Side-chain replacements in an antibody Fv modelled against a bacterial antitoxin protein

The target was the antitoxin Xre/MbcA/ParS-like toxin-binding domain-containing protein of Piscinibacter gummiphilus.

Target sequence: MLAQWSRPIILSKIDDRNERMTMRRRMMREIADLAYQLEADRLKAKRWLAGRQLPDFGHRTIVEVVCEGDGEQVLRQLEKHQRLI

Starting heavy and light chains, each numbered sequentially: VH: QVQLVQSGGEVKKPGASVKVSCKASGYTFTDSYISWVRQAPGQGLEWMGWINPKSGDTNYEQKFQGRVTMTTDTSTGTAYMELRSLTSDDTAVYYCARGDVVDDTGYSNLGMDVWGQGTTVTVSS VL: DIQLTQSPDSLAVSLGERATINCKSSQSLYNSKYKVNRLAWYQQKPGQPPKLLIYWNLMYDSGVPDRFSGSGSGTDFTLTISSLQAEDVAVYYCQQSYSTPLTFGGGTKVDIK

In silico complex, binder last:
């Protein structure tokens, strides 16, 4: 299909990237909100969000996991365990 | 619960010094850096420097190097900022702020998330 | 030293409408160790100290309303208030923590139109 080389396809690819960036920011917000809910010590929560290398995610940080599309799994583990992982 | 409470406002003459205190409570004082930030009337925010309470290491903005001394007393959880050789350009509100870090580099700062109430220093002849 | 230039200096936005604040850095703020941009946003109301909203461009401080979002990367950053509320009337500052000295933008005053 020649439509893949048209201007609408280029714009669609840019729109997909923009949607992914928006979804990543929303995911970071959701993870952060839950972390603050689960951990009353704001300093501990911030350190976890910024620097924790998650054992069950190949020691990736939260940012790395979210940017690679796996942030929902972090949310599910937080909800399951009711504590910072 | 986490608080930084600063000493009261001061009026100084040119050439004098001022020492502002900042008492921390509600967290482990040596776990976070303390930054000092000032704001002249009607102006923006100006970072003056920071101190690591664990080591006593400091980092001063160049314009204050030689005029400022930042110290801590870990037994009371109090940070101090002394500014010497005051001029009218030093009239400002002076803030202390907690800047947490994720590692020991100081550059892994997580934003200044707790601020003191500010101390007004007025320098007039 | 890293300079931050905010624009506009002031803006007026109708209640419930979008406010957009820009911050341009004289050099990239991207940190490859943590894979984030070392930019923070603060809100300051008259007579109050600044309040942290966002750090590392995408990390929200506790209790920050979800109408606030940070975007951009490298040298160009944006704070967006998706639906301006009366309590959002303030001056907003960007601040870099990529290197010392830490520096702030000049501020953007947000008012209700």
């Amino acid at each position: 299909m020649l439509a893949q080389w048209s201007r609408p396809i280029i714009l669609s690819k840019i729109d997909d990237r923009n949607e992914r960036m928006t979804m990543r920011r929303r995911m970071m917000r959701e993870i952060a909100d839950l972390a603050y809910q689960l951990e009353a010590d704001r300093l501990k929560a911030k350190r976890w969000l910024a620097g924790r290398q998650l054992p069950d995610f190949g020691h990736r940080t939260i940012v790395e996991v979210v940017c690679e599309g796996d942030g929902e799994q972090v949310l599910r583990q937080l909800e399951k365990h009711q504590r910072l992982i | 619960q986490v608080q930084l409470v600063q000493s009261g406002g001061e009026v100084k003459k040119p050439g004098a010094s001022v020492k502002v205190s900042c008492k921390a409570s509600g967290y482990t004082f040596t776990d976070s850096y303390i930054s000092w930030v000032r704001q002249a009337p009607g102006q923006g925010l100006e970072w003056m420097g920071w101190i690591n309470p664990k080591s006593g290491d400091t980092n001063y903005e160049q314009k204050f190097q030689g005029r400022v001394t930042m110290t801590t007393d870990t037994s009371t959880g109090t940070a101090y900022m002394e500014l010497r050789s005051l001029t009218s350009d030093d009239t400002a509100v002076y803030y202390c702020a907690r800047g947490d870090v994720v590692d020991d580099t100081g550059y892994s700062n997580l934003g200044m998330d707790v601020w003191g109430q500010g101390t007004t220093v007025t320098v007039s002849s | 030293d890293i300079q931050l230039t905010q624009s506009p200096d002031s803006l007026a936005v109708s209640l419930g409408e979008r406010a957009t604040i820009n911050c341009k850095s004289s050099q990239s703020l991207y940190n490859s160790k943590y894979k984030v941009n070392r930019l923070a946003w603060y809100q300051q109301k008259p007579g109050q100290p600044p309040k942290l909203l966002i750090y590392w461009n995408l990390m929200y401080d506790s209790g920050v309303p979800d109408r606030f979002s940070g975007s951009g990367s490298g040298t160009d950053f944006t704070l967006t208030i998706s639906s301006l509320q009366a309590e959002d009337v303030a001056v907003y500052y960007c601040q870099q923590s990529y290197s010392t000295p830490l520096t702030f933008g000049g501020g953007t005053k947000v008012d209700i139109k």

All structures and binding outcomes below were predicted by computer, and none was measured.

1. The first variant combined heavy V102D and Y107K with light Y60P. Heavy Val102 had grazed target Ala50, heavy Tyr107 had no stable contact, and light Tyr60 lay against target Arg29 while its backbone hydrogen-bonded to Tyr36. The variant scored far below the starting design. The proline kept both contacts and added target Ala32, so the new charges in the heavy CDR-H3 loop, neither of which found a partner, were the likelier cause.

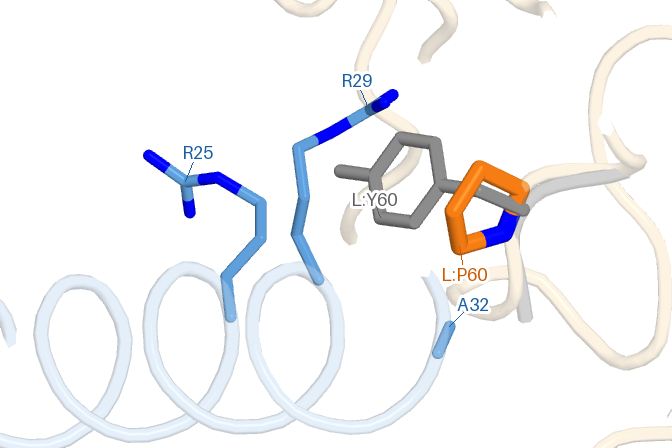
Light Y60P beside target Arg25, Arg29 and Ala32, with the old side chain gray, the new one orange and target residues blue. These views use one predicted model apiece and draw its polar contacts as dashes; only those that persist from model to model count as bonds in the text.

2. Heavy V102F and L110M were joined by light K35G. Heavy Leu110 had rested on target Lys46 and Arg47, and light Lys35 formed a salt bridge with target Glu64. Together they were computed to be strongly unfavorable. The methionine preserved the leucine's contacts and reached target Ala50, while the phenylalanine engaged nothing. Glycine could not pair with Glu64, a plausible source of the loss.

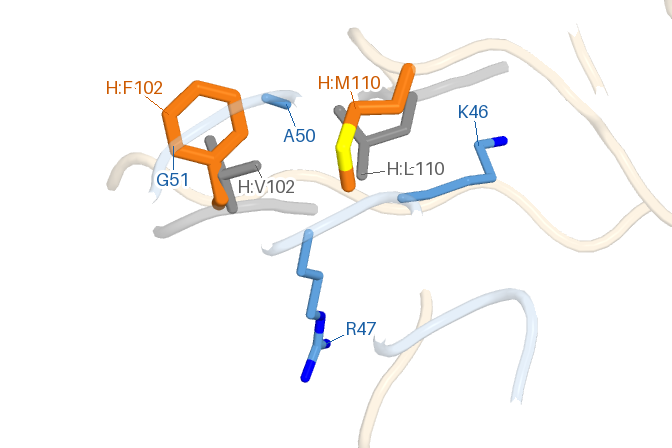
Heavy L110M and V102F near target Lys46, Arg47, Ala50 and Gly51.

3. Light Y34F altered a residue skimming target Ala50 and Val63, and light Y60D removed the ring beside target Arg29. The pair was predicted to destabilize the complex severely. Light Asp60 formed salt bridges with target Arg25 and Arg29, but the backbone bonds from light 60 to target Tyr36 and from light Pro65 to Arg29 disappeared. Exposed charge pairs may have been poor compensation for those bonds.

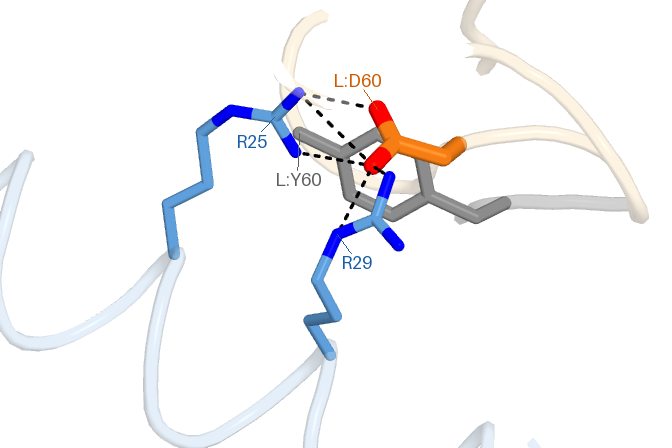
Light Y60D with target Arg25 and Arg29.

4. Heavy L110I, light K35N and light D61N changed the leucine on target Lys46 and Arg47 and the residues salt-bridged to target Glu64 and Arg42. This variant fell far below the starting design, and no reliable bound arrangement emerged. Neutralizing both charges could explain this, as could branching near the backbone at heavy 110, but there were no dependable contacts to inspect.

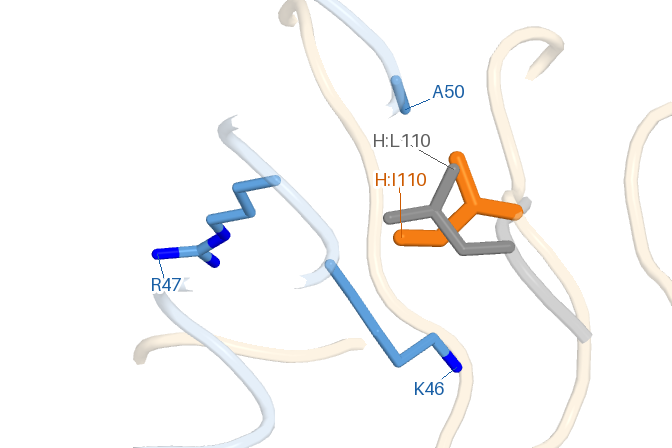
Heavy L110I with target Lys46, Arg47 and Ala50.

5. The next replacements were heavy D113E, heavy V114D and light D61Q. All three old residues met target Arg42: heavy Asp113 through a backbone hydrogen bond and a salt bridge, heavy Val114 glancingly, and light Asp61 by charge. The combination was computed to be highly unfavorable. Heavy Glu113 and Asp114 both paired with Arg42, but the backbone bond was lost and light Gln61 turned to target Lys46. Placement of the acids apparently mattered more than their presence nearby.

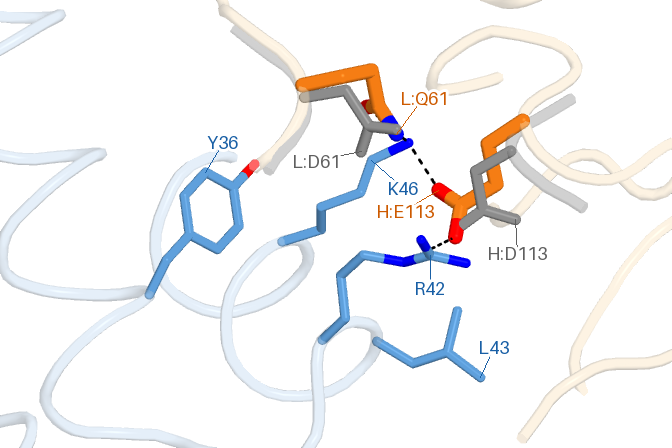
Heavy D113E and light D61Q among target Tyr36, Arg42, Leu43 and Lys46.

6. Heavy T105G, at a position without stable contact, accompanied light L58V and M59L, where both old CDR-L2 residues leaned on target Met28. The variant scored above the starting design and became the best design so far, carrying all three replacements forward. Light Leu59 settled against target Leu49 and Ala50, while light Val58 only brushed Met28 and Val63. A branched hydrocarbon probably suited this nonpolar helical patch, although its contribution was not isolated.

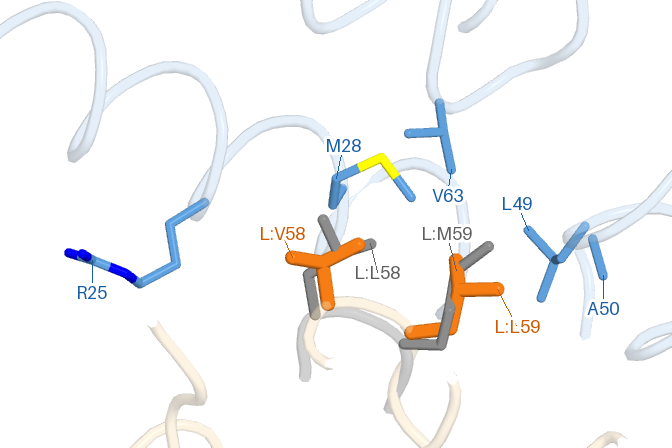
Light M59L and L58V near target Arg25, Met28, Leu49, Ala50 and Val63.

7. Heavy D31T, heavy G111S and light L59I followed. The backbone of heavy Asp31 had bonded to target Arg47, heavy Gly111 lay at the edge of target Lys46, and light Leu59 covered Leu49 and Ala50. A large destabilization was predicted relative to the best design so far. The isoleucine kept its nonpolar partners and added target Val63, but backbone bonds from heavy 31 to Arg47 and heavy Leu110 to Lys46 vanished, pointing toward the heavy-chain changes.

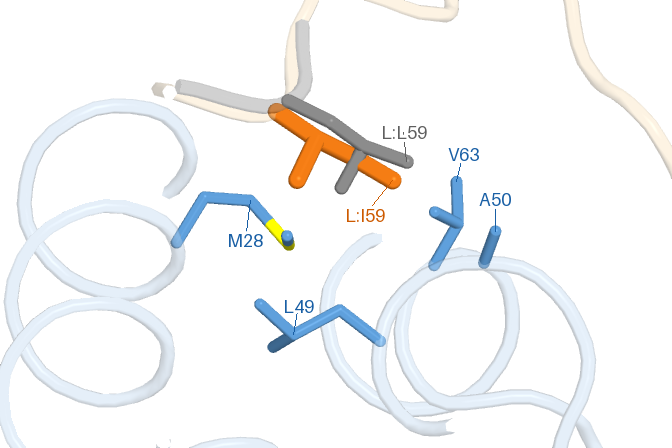
Light L59I with target Met28, Leu49, Ala50 and Val63.

8. Heavy Y107Q and light S97G replaced CDR3 residues that had no lasting contact with the target. They were computed to be favorable, and both were retained in the new best design so far. Neither new residue engaged the target, although heavy Ser32 now met target Leu43. The contacts did not explain the gain, which may have arisen from loop shape.

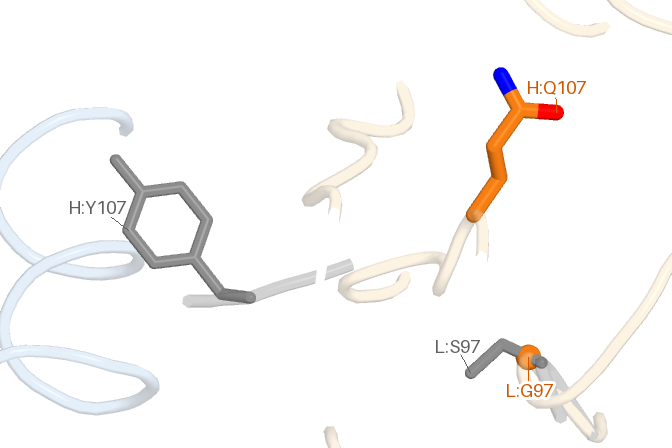
Heavy Y107Q and light S97G, with the old binder laid onto the new pose and no target residue close enough to draw.

9. Heavy V114Q was paired with light Y55S. The valine had only grazed target Arg42, whereas the framework tyrosine lay along target Lys46 and hydrogen-bonded to its backbone. The result scored well below the best design so far. Heavy Gln114 bonded to Arg42, but the serine scarcely reached Lys46, and heavy Leu110 lost its backbone bond there. Removing the ring probably left the lysine's long aliphatic stem poorly supported.

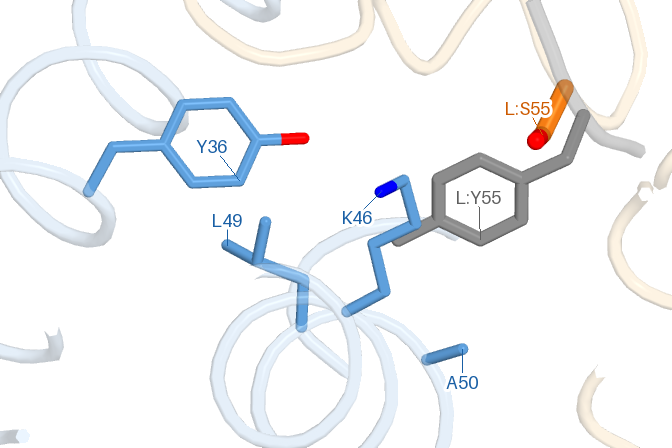
Light Y55S near target Tyr36, Lys46, Leu49 and Ala50.

10. Heavy Y27N and S32G changed CDR-H1 residues touching target Leu43, the former only faintly, and light S62R changed one beside target Tyr36. The variant scored about level with the best design so far and was not adopted. Both heavy positions lost contact. Light Arg62 lay against target Tyr36 and Arg42 and bonded to the backbone of Ala40, gains perhaps offset by repulsion from Arg42.

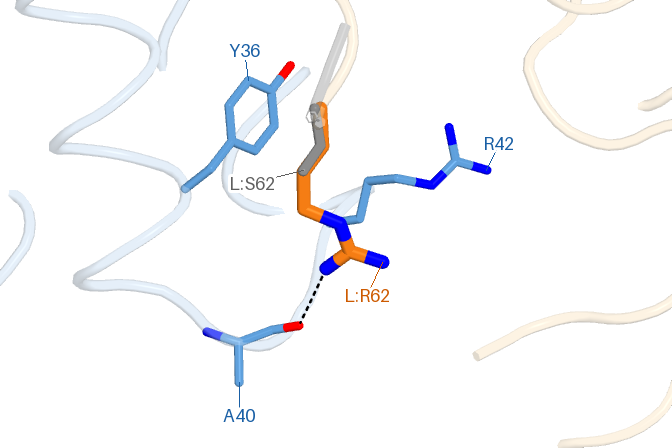
Light S62R with target Tyr36, Ala40 and Arg42.

11. Light K35R altered the partner of target Glu64, while light V58L and L59M restored the starting residues at positions near target Met28 and on Leu49 and Ala50, respectively. The set was computed to be unfavorable. The arginine's salt bridge moved to target Glu68, and the methionine gained Met28 but gave up Ala50. This agreed with a preference for the valine and leucine pair, though the arginine could also have been responsible.

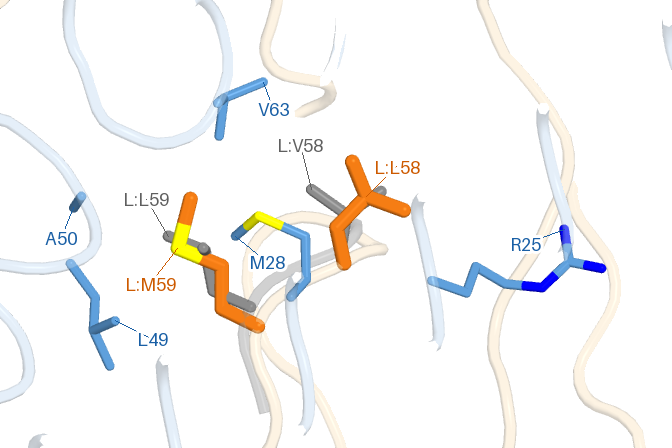
Light L59M and V58L near target Arg25, Met28, Leu49, Ala50 and Val63.

12. Light R38I, Y60P and S62M were introduced together. Light Arg38 had no stable contact, Tyr60 met target Arg29 and Tyr36, and Ser62 also touched that tyrosine. They were predicted to stabilize the complex, and all three entered the best design so far. The proline again added target Ala32 while keeping the backbone bond, and the methionine spanned target Tyr36 and Arg42. Closer nonpolar packing and a stiffer loop were plausible reasons. The proline's presence here suggested that it had not sunk variant 1.

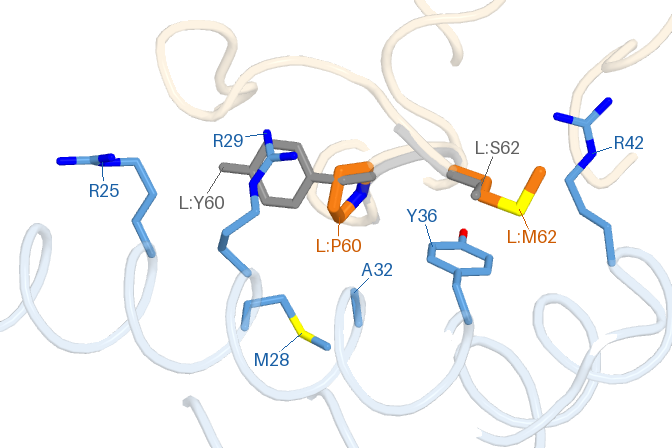
Light Y60P and S62M among target Arg25, Met28, Arg29, Ala32, Tyr36 and Arg42.

13. This variant carried heavy D100Y with light Y55F and P60N. Heavy Asp100 had paired with target Arg47, light Tyr55 now hydrogen-bonded to target Tyr36, and light Pro60 fitted against Arg29 and Ala32. It scored far below the best design so far. The salt bridge, the hydroxyl's bond and the proline's packing were all lost, so each replacement could have contributed.

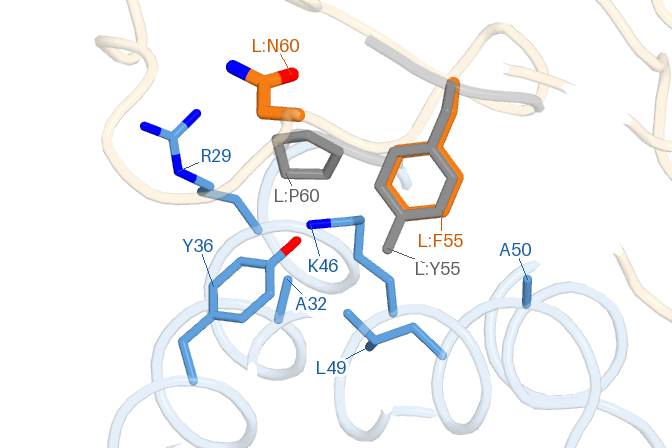
Light Y55F and P60N near target Arg29, Ala32, Tyr36, Lys46, Leu49 and Ala50.

14. Heavy V102Q, light L59I and light M62F replaced a valine skimming target Arg47, the leucine on Met28, Leu49 and Ala50, and the methionine across Tyr36 and Arg42. Predicted stability was essentially unchanged, and none was kept. The glutamine bonded to the backbone of target Arg47, and both light residues preserved their predecessors' contacts, but heavy Asp113 lost its backbone bond to Arg42. Gains and losses may have cancelled; isoleucine at light 59 appeared tolerable.

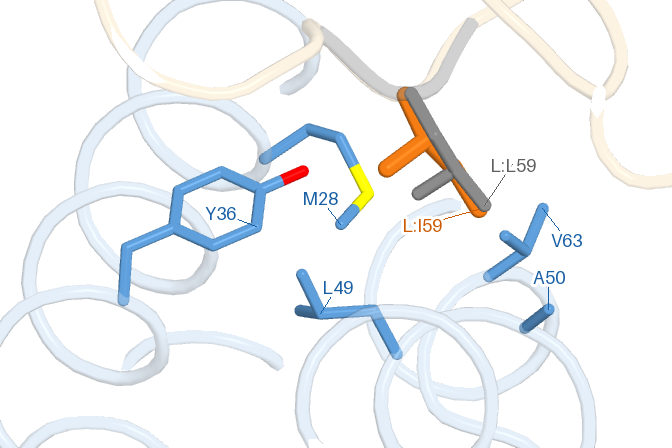
Light L59I with target Met28, Tyr36, Leu49, Ala50 and Val63.

15. Heavy R98Y removed a positive charge that sat close to target Arg42 and touched Leu43, while light P60Q replaced the proline on target Arg29 and Ala32. The pair was computed to be markedly unfavorable. The glutamine hydrogen-bonded to target Arg29 and Asp33 but left Ala32, and heavy Ser32 and Asp100 lost Leu43. Despite the apparent repulsion, heavy Arg98 may have supported CDR-H3 from its base, though losing the proline was an equally possible cause.

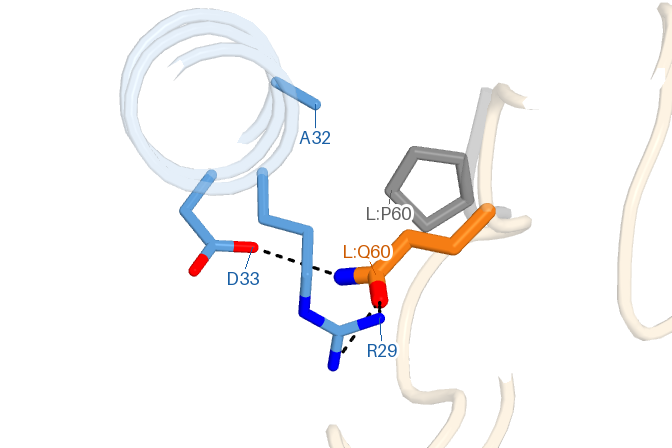
Light P60Q with target Arg29, Ala32 and Asp33.

16. Heavy L110E was combined with light V36Y and M62W. The leucine had rested on target Arg47 and bonded through its backbone to Lys46, the valine brushed target Val63, and the methionine covered target Tyr36 and Arg42. The variant scored on a par with the best design so far, which stood. The glutamate and tryptophan kept the old contacts, and the new tyrosine reached target Met28, Ala50 and Val63. The added contacts brought no net benefit, perhaps because heavy Asp113 again lost its backbone bond to Arg42.

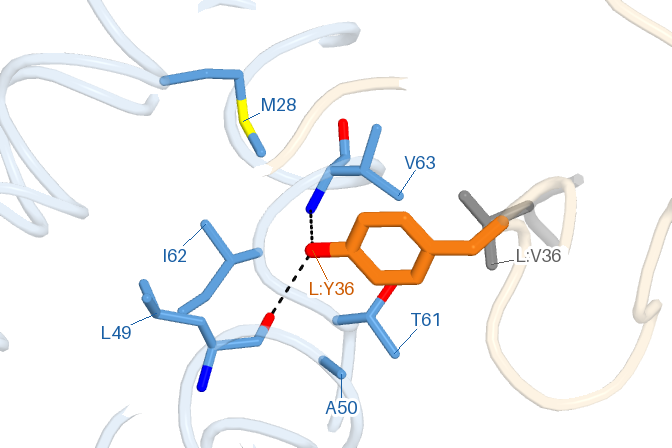
Light V36Y near target Met28, Leu49, Ala50, Thr61, Ile62 and Val63.

17. Heavy G111I enlarged the glycine bordering target Lys46, while light L59M and P60S replaced the residues covering target Met28, Leu49 and Ala50, and Arg29 and Ala32. The complex was predicted to be greatly destabilized, and the antibody could not be placed with confidence. Crowding at heavy 111 and a looser CDR-L2 were possible reasons that no contacts could confirm.

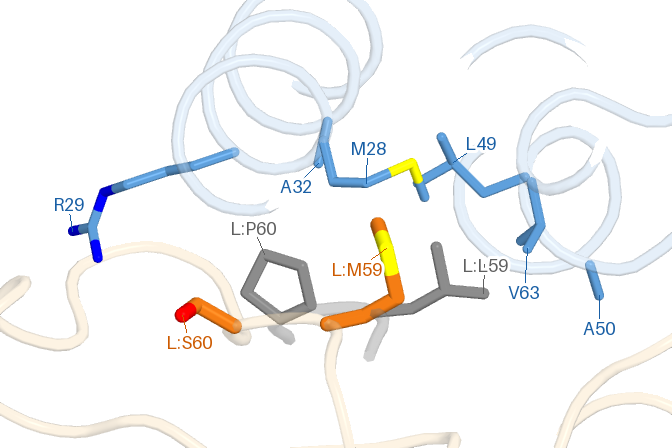
Light L59M and P60S with target Met28, Arg29, Ala32, Leu49, Ala50 and Val63.

The best design overall was variant 12, which scored far above the start and had a confidently predicted interface. It carried heavy T105G and Y107Q and light R38I, L58V, M59L, Y60P, S62M and S97G.

Final sequences: VH: QVQLVQSGGEVKKPGASVKVSCKASGYTFTDSYISWVRQAPGQGLEWMGWINPKSGDTNYEQKFQGRVTMTTDTSTGTAYMELRSLTSDDTAVYYCARGDVVDDGGQSNLGMDVWGQGTTVTVSS VL: DIQLTQSPDSLAVSLGERATINCKSSQSLYNSKYKVNILAWYQQKPGQPPKLLIYWNVLPDMGVPDRFSGSGSGTDFTLTISSLQAEDVAVYYCQQGYSTPLTFGGGTKVDIK

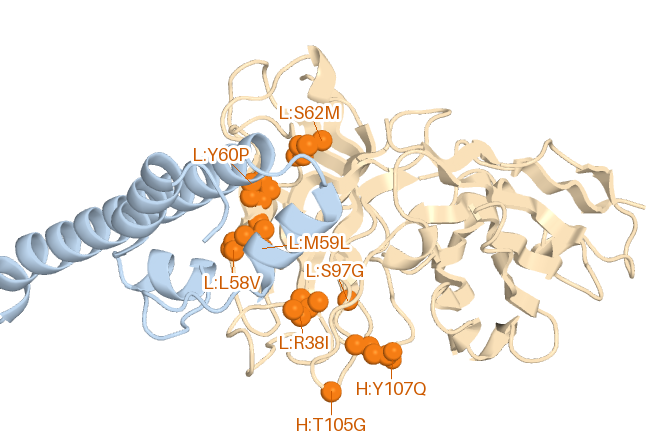
The whole final complex, with the target pale blue, the binder pale orange and side chains that differ from the start as orange spheres.

The predictions favored a binder that met the target's basic helix with precisely placed acids and its nonpolar surface with CDR-L2, although no replacement was tested alone. Heavy Asp100 paired with target Arg47, heavy Asp113 with Arg42 and Lys46, and light Asp61 with Arg42, while light Lys35 complemented target Glu64. Light Tyr55 supplied a ring for target Lys46 and a hydroxyl for Tyr36. The preferred CDR-L2 had valine at light 58, a branched aliphatic residue at 59 for target Met28, Leu49 and Ala50, and proline at 60 for Arg29 and Ala32. Light 62 accommodated methionine or an aromatic ring across target Tyr36 and Arg42. Backbone bonds from heavy 110 to target Lys46 and from the light framework to Arg29 completed the interface.

The predictions argued against disturbing those salt bridges, even conservatively, and against replacing light Tyr55, heavy Arg98 or heavy Gly111. They also disfavored polar residues at light 60 and unpaired charges in CDR-H3. Additional salt bridges or hydrogen bonds brought no computed gain in variants that gave up established packing or backbone bonds.